# A two-helix minibinder against a Desulfobacterales phasin domain

The target is a phasin domain-containing protein from Desulfobacterales, possibly a single domain of it. Its site is a helical surface rich in methionine and phenylalanine, with a few glutamines and charged residues.

Target sequence: MMETGKMAKQMITFQKTLFENAFNAMSMVQDQTEKMAGDFLAQLPWVNEEGKKAISNSTEFYKKARTDFKNAVDDGFAKMEELFIQK

Starting binder, 63 residues: SERLRELMSELLSLNGKLIRIMFAFLENGGRNLEEAIRAIEEVQREEERVMREFVEELERESR

In silico complex, binder last:
Amino acid sequence: MMETGKMAKQMITFQKTLFENAFNAMSMVQDQTEKMAGDFLAQLPWVNEEGKKAISNSTEFYKKARTDFKNAVDDGFAKMEELFIQK
Amino acid sequence: SERLRELMSELLSLNGKLIRIMFAFLENGGRNLEEAIRAIEEVQREEERVMREFVEELERESR
Repeated sequence: MMETGKMAKQMITFQKTLFENAFNAMSMVQDQTEKMAGDFLAQLPWVNEEGKKAISNSTEFYKKARTDFKNAVDDGFAKMEELFIQK
Repeated sequence: SERLRELMSELLSLNGKLIRIMFAFLENGGRNLEEAIRAIEEVQREEERVMREFVEELERESR
């Protein structure tokens, strides 16, 4: 009984860790790519303040979307923990 | 047991599907979040079903 709850917890934790590692790795690549692209675009002489603001807004949208995705996944894992892990 | 291994393999396959949904969503610039959430929820519903079978098999084998 407590062994079964422990095994269920271990399986859920393993799934969470695999997802989190993939998410963090992808996030790191995307953040570095955006920094490099942003630095390059900021050096162009025709990029004005309106252009810089549009780039910043697109960055903000993308990062919020990524966070919302992760929150949805985290909510699902939290529900599984509530359903299958005994206290 | 062979049944426990089969159920574990199914859970890991579903987790891989979740990761693939993430890759597709992020490659598309984070567009269509509603569609991505629906896909996540579908995978997680199946994970709940398989996890229930996994727990039941664990209980059966703990006797």

All structures and outcomes here are computed rather than measured, so every effect on binding is a prediction. Each step swaps binder residues in the working design, the best so far, and is judged against it.

## The helix 1 tip and the helix 2 face

Step 1 combines Leu26→Ile, Glu47→Ile, Val55→Met and Glu59→Val. Leu26 touches target Met26, Gln30 and Arg66, Glu47 meets target Met80, Glu59 meets target Thr4, and Val55 only grazes the site. The variant underperforms in silico. Met55 gains packing, but Ile26 keeps only target Met26. Lost contacts along helix 1 may outweigh the gain.

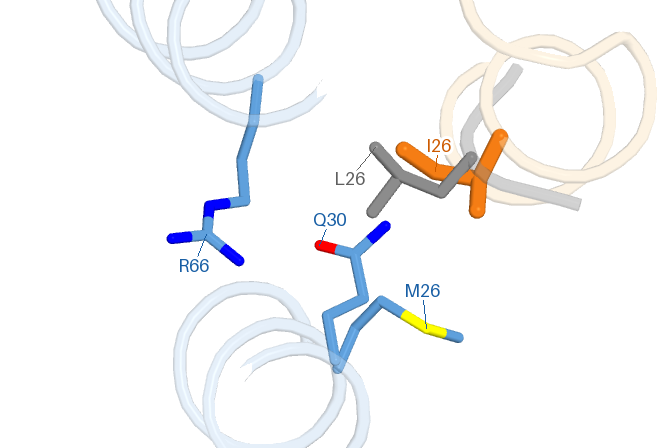
Leu26→Ile beside target Met26, Gln30 and Arg66, with the old side chain gray, the new one orange and target residues blue. Dashes in these pictures mark polar contacts in a single prediction; the description keeps to bonds found in a majority of the models.

Step 2 tries Phe23→Asn, removing a ring that rests on target Met26. The two designs tie. Asn23 reaches the same methionine, so the ring seems dispensable.

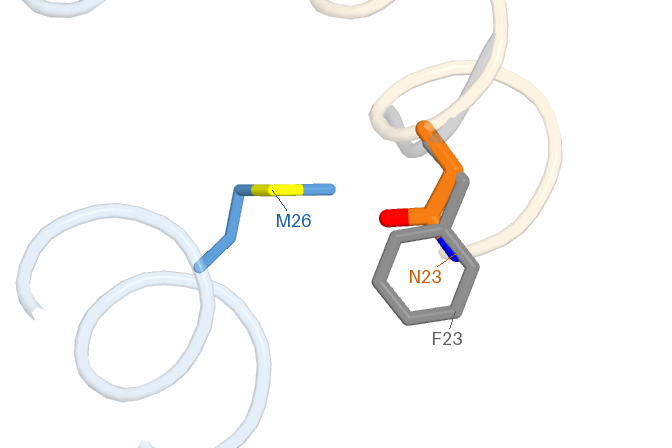
Phe23→Asn beside target Met26.

Step 3 makes Leu26→Met alone, at the position facing target Met26, Gln30 and Arg66. It outperforms in silico and becomes the working design. The new methionine trades target Gln30 for Tyr62, and binder Met22 also reaches target Met26. A longer, unbranched chain plausibly fits this patch better.

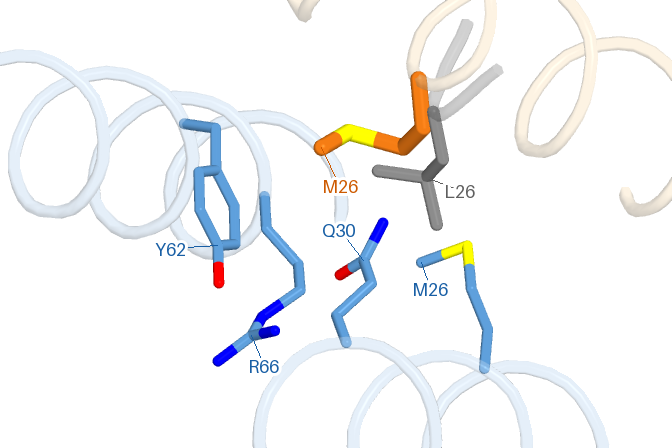
Leu26→Met among target Met26, Gln30, Tyr62 and Arg66.

Step 4 brings Ile19→Val, Met26→Ile, Ile40→Leu and Met51→Trp, where the old residues touch target Phe19, Tyr62, Val73 and Ile12, respectively, among others. It underperforms by a wide margin, and no reliable bound arrangement emerges. Tryptophan may crowd the space Met51 fills, though no swap is isolated.

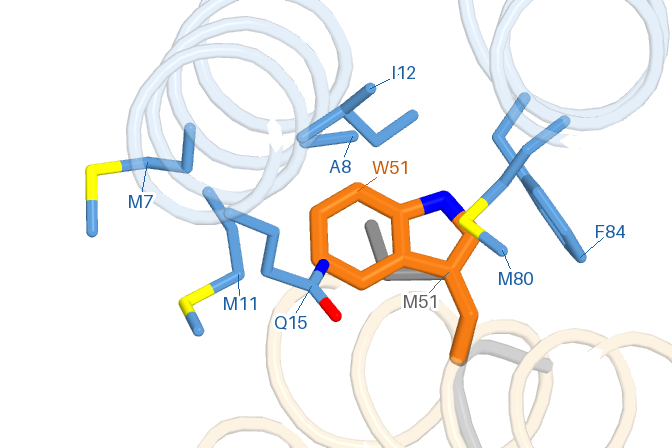
Met51→Trp laid onto the earlier design's pose, near target Ala8, Met11, Ile12, Met80 and Phe84.

Step 5 tests Leu12→Ala, Phe25→Leu, Ile37→Thr and Glu59→Asp. Leu12 touches target Met11 and Phe14, Phe25 covers target Ala65 and Phe69, Ile37 grazes target Ala72, and Glu59 meets target Thr4. The result is level, and the working design stays. Ala12 and Thr37 lack steady contacts, while Leu25 keeps target Phe69. A hydrogen bond from Asp59 to target Thr4 may help offset the losses.

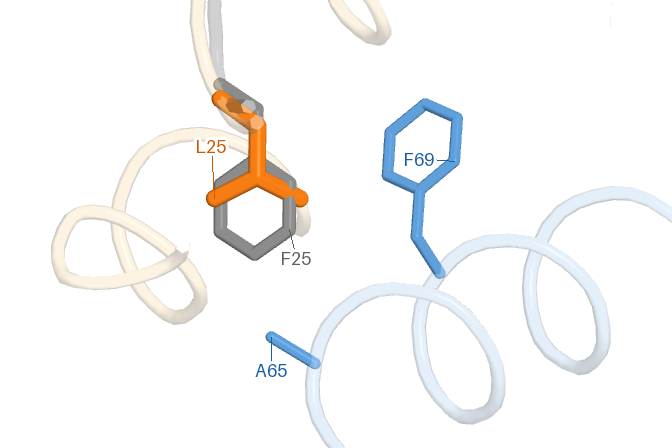
Phe25→Leu beside target Ala65 and Phe69.

Step 6 introduces Ile40→Val, Glu47→Gln, Glu48→Arg and Phe54→Trp. Ile40 lies against target Phe69 and Val73, and the others meet target Met80, Leu83 and Met11, respectively. The set outperforms in silico, and all four swaps carry forward. Val40 keeps both partners, Gln47 hydrogen-bonds to target Gln15, Arg48 adds target Lys79 and Met80, and Trp54 spans target Met7, Ala8 and Met11. A neutral amide and a broader ring may suit this largely nonpolar surface, but the credit cannot be divided.

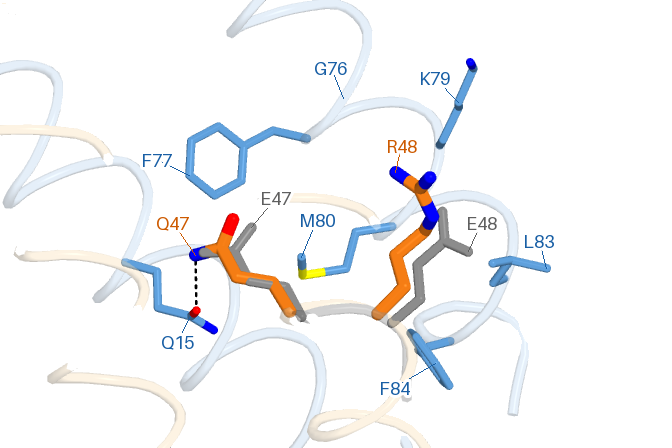
Glu48→Arg and Glu47→Gln near target Gln15, Lys79, Met80 and Leu83.

## Around the target's methionines and phenylalanines

Step 7 makes Phe23→Ile, where the ring now has no steady partner. Predicted performance is essentially unchanged, and Phe23 stays. Ile23 only brushes target Met26, consistent with a peripheral position.

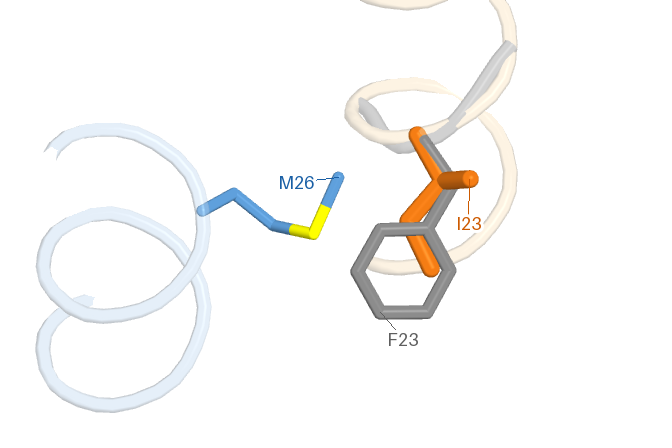
Phe23→Ile beside target Met26.

Step 8 groups Ile21→Tyr, Phe23→Leu, Arg52→Phe and Trp54→Phe. Phe23 is unengaged, Ile21 touches target Phe69, Arg52 touches target Phe84, and Trp54 covers target Met7, Ala8 and Met11. The variant matches the working design without replacing it. Phe54 keeps only target Met11 and Tyr21 loosens, while Leu23 gains target Met26, so small effects may cancel.

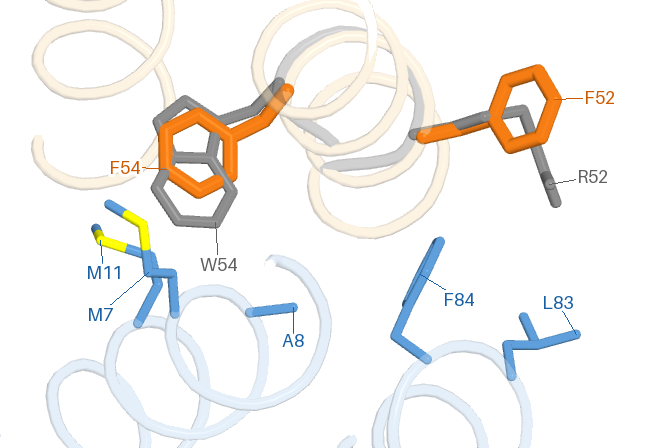
Trp54→Phe and Arg52→Phe near target Met7, Ala8, Met11 and Phe84.

Step 9 applies Leu11→Phe, Asn15→Leu, Met26→Leu and Arg31→Gly. Leu11 touches target Met11, Asn15 hydrogen-bonds to the backbone of target Gln15, and Arg31 skims target Phe61. Binder Met26 now contacts target Phe23, Met26, Gln30 and Arg66. This set underperforms heavily in silico. Phe11 gains contacts, but Leu15 cannot make the hydrogen bond, and Leu26 packs against only target Met26 and Arg66. Either loss could contribute, as could glycine weakening helix 2.

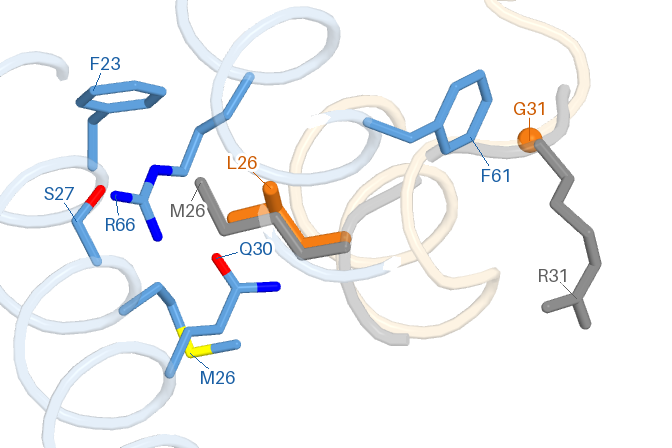
Met26→Leu and Arg31→Gly near target Phe23, Met26, Gln30, Phe61 and Arg66.

Step 10 makes Phe23→Tyr, Phe25→Leu, Met51→Ala and Arg52→Asn. Phe23 is free, Phe25 covers target Ala65, Arg66 and Phe69, and Arg52 meets target Phe84. Met51 nests among target Ala8, Met11, Ile12, Met80 and Phe84. The variant comes out even and is set aside. Tyr23 reaches target Met26, but Ala51 retains only target Phe84. The contacts do not explain why so much lost packing is tolerated.

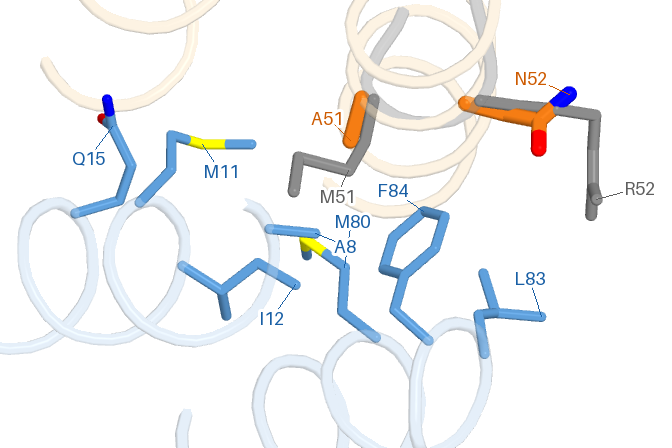
Met51→Ala and Arg52→Asn near target Ala8, Met11, Ile12, Met80 and Phe84.

Step 11 combines Ile19→Leu, Ile21→Leu, Met26→Trp and Ile37→Trp. Ile19 touches target Phe19 and Ala22, Ile21 target Phe69, and Ile37 target Ala72, while binder Met26 occupies its patch by target Gln30. In silico, the variant underperforms badly. Leu19 and Trp37 keep their partners, but Leu21 loosens and Trp26 loses target Phe23 and Gln30. A rigid ring may fit poorly where methionine can bend.

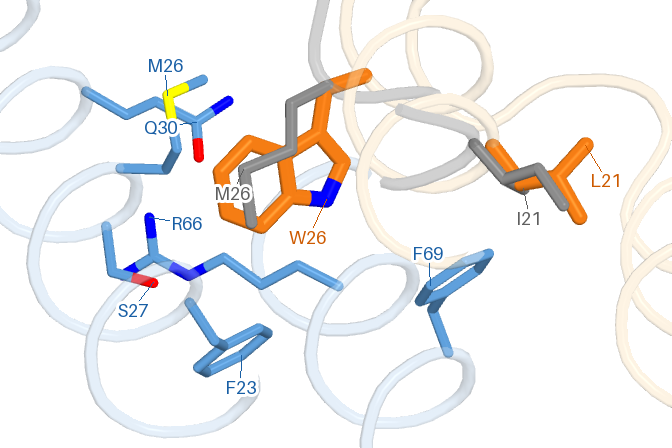
Met26→Trp and Ile21→Leu near target Phe23, Met26, Gln30, Arg66 and Phe69.

## Polar contacts and the rim

Step 12 tries Phe23→Tyr, Leu33→Met, Gln44→Val and Gln47→Met. Phe23 lacks a partner, and Leu33 touches target Ala65, Asp68 and Phe69. Gln44 hydrogen-bonds to the backbone of target Val73, and Gln47 to target Gln15. The combination underperforms. Both hydrogen bonds vanish, and Met33 keeps only target Ala65. Nonpolar contact may be a poor substitute for the two amides.

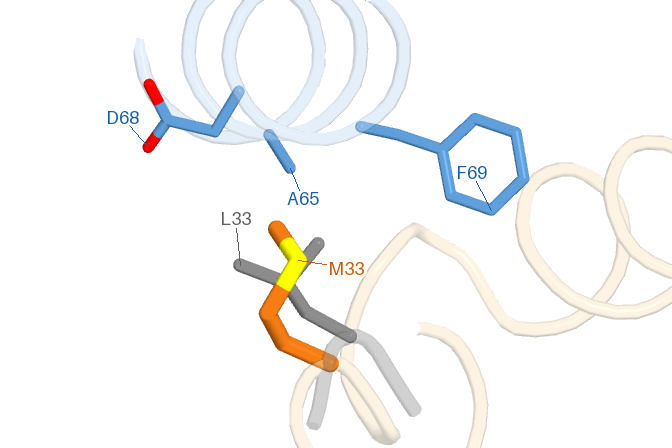
Leu33→Met beside target Ala65, Asp68 and Phe69.

Step 13 makes Leu12→Phe next to target Phe14. It performs on a par with the working design and is not kept. Phe12 adds target Met11, suggesting that extra packing at this edge offers little.

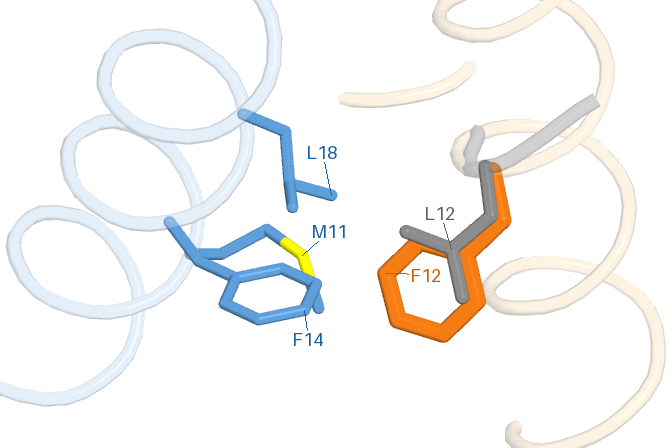
Leu12→Phe near target Met11, Phe14 and Leu18.

Step 14 tests Glu59→Tyr, where glutamate rests against target Thr4. The outcome is a tie, so Glu59 remains. Tyr59 shifts to target Met1, perhaps exchanging one minor contact for another.

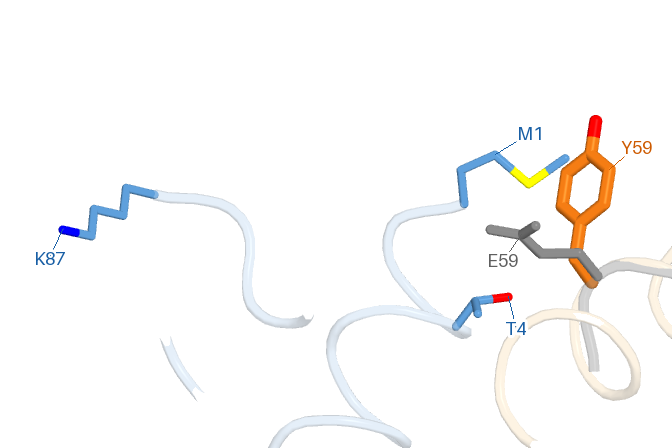
Glu59→Tyr with target Met1, Thr4 and Lys87.

## The faces toward target Phe69 and Lys79

Step 15 introduces Ala36→Phe, Arg48→Leu, Trp54→Ile and Ser62→Asn. Ala36 sits against target Phe69, Arg48 along target Lys79, Met80 and Leu83, and Trp54 over target Met7, Ala8 and Met11. Ser62 grazes target Thr4. The variant underperforms severely and cannot be placed on the target with confidence. Crowding by Phe36 or lost coverage at position 54 is possible, but no contacts are available to check.

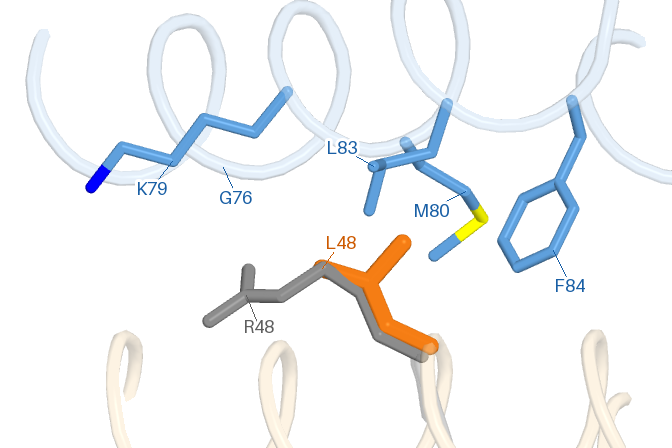
Arg48→Leu laid onto the earlier design's pose, near target Lys79, Met80 and Leu83.

Step 16 groups Met8→Glu, Phe23→Ile, Phe25→Leu and Glu27→Ala. Met8 touches target Met11, Phe25 covers target Ala65, Arg66 and Phe69, and the other two have no steady partners. The variant outperforms in silico and takes over as the working design. Glu8 keeps target Met11, and Leu25 only target Phe69. Ile23 and Met22 now contact target Met26, while binder Met26 adds target Ser27. Closer packing at the tip may help, yet Ile23 and Leu25 have each appeared in ties, so the other swaps or the combination may matter.

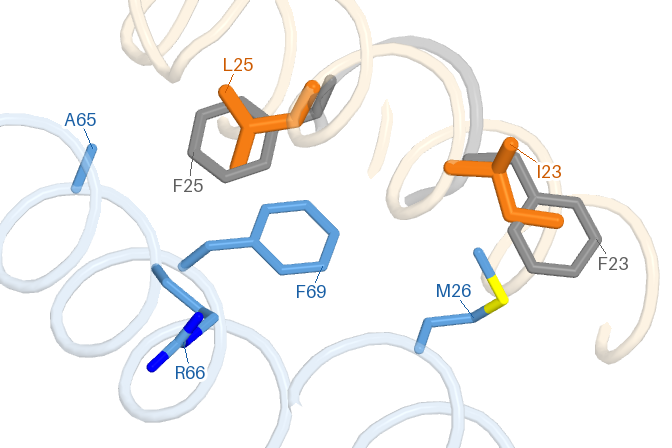
Phe25→Leu and Phe23→Ile near target Met26, Ala65, Arg66 and Phe69.

Step 17 applies Met22→Leu, Ala36→Arg, Arg48→Ile and Glu59→Met. Met22 lies among target Phe19, Ala22, Phe23, Met26 and Phe69. Ala36 meets target Phe69, Arg48 sits near the like-charged target Lys79, and Glu59 touches target Thr4. The variant draws level and is not adopted. Ile48 removes the charge conflict and broadens its packing, while Arg36 keeps target Phe69. Losses along helix 1, including Leu22's contact with target Ala22, may cancel any benefit.

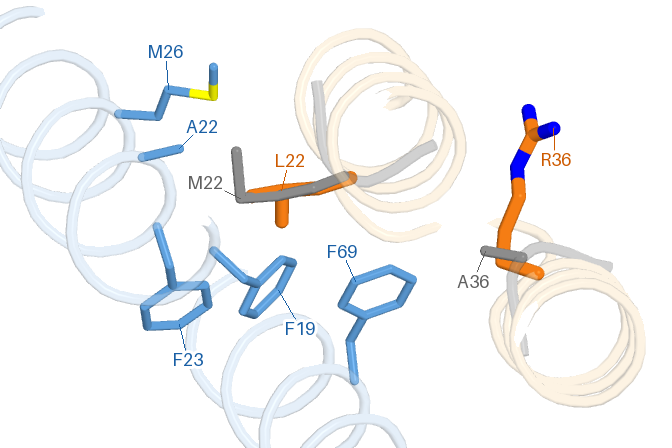
Met22→Leu and Ala36→Arg near target Phe19, Ala22, Phe23, Met26 and Phe69.

## The whole interface

The best design comes from step 16 and far outperforms the start in silico, with a confidently predicted interface. It carries Met8→Glu, Phe23→Ile, Phe25→Leu, Leu26→Met, Glu27→Ala, Ile40→Val, Glu47→Gln, Glu48→Arg and Phe54→Trp.

Final binder: SERLRELESELLSLNGKLIRIMIALMANGGRNLEEAIRAVEEVQREQRRVMREWVEELERESR

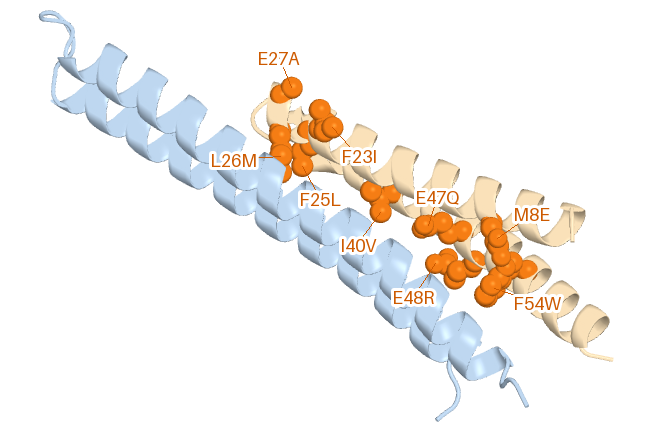
The final complex, with the target pale blue, the binder pale orange and side chains that differ from the start as orange spheres.

The predictions favor a nonpolar face, with binder Leu18, Ile19, Ile21, Met22, Leu33 and Val40 covering the region around target Phe19 and Phe69. The clearest preference is for flexible methionine at binder position 26, the only swap to improve the design alone. Toward the other end, binder Met51 and Trp54 cover target Ala8 and Met11, although Ala51 and Phe54 each appear in a tie.

The predictions also favor hydrogen-bonding amides at binder positions 15, 44 and 47, facing target Gln15 and the target Val73 backbone. Binder positions 12, 23 and 59 tolerate varied side chains, and leucine suffices at 25. On the evidence of grouped swaps, the changes to avoid are nonpolar replacements for those amides, branched or bulky residues at 26, and possibly large rings at 36 or 51.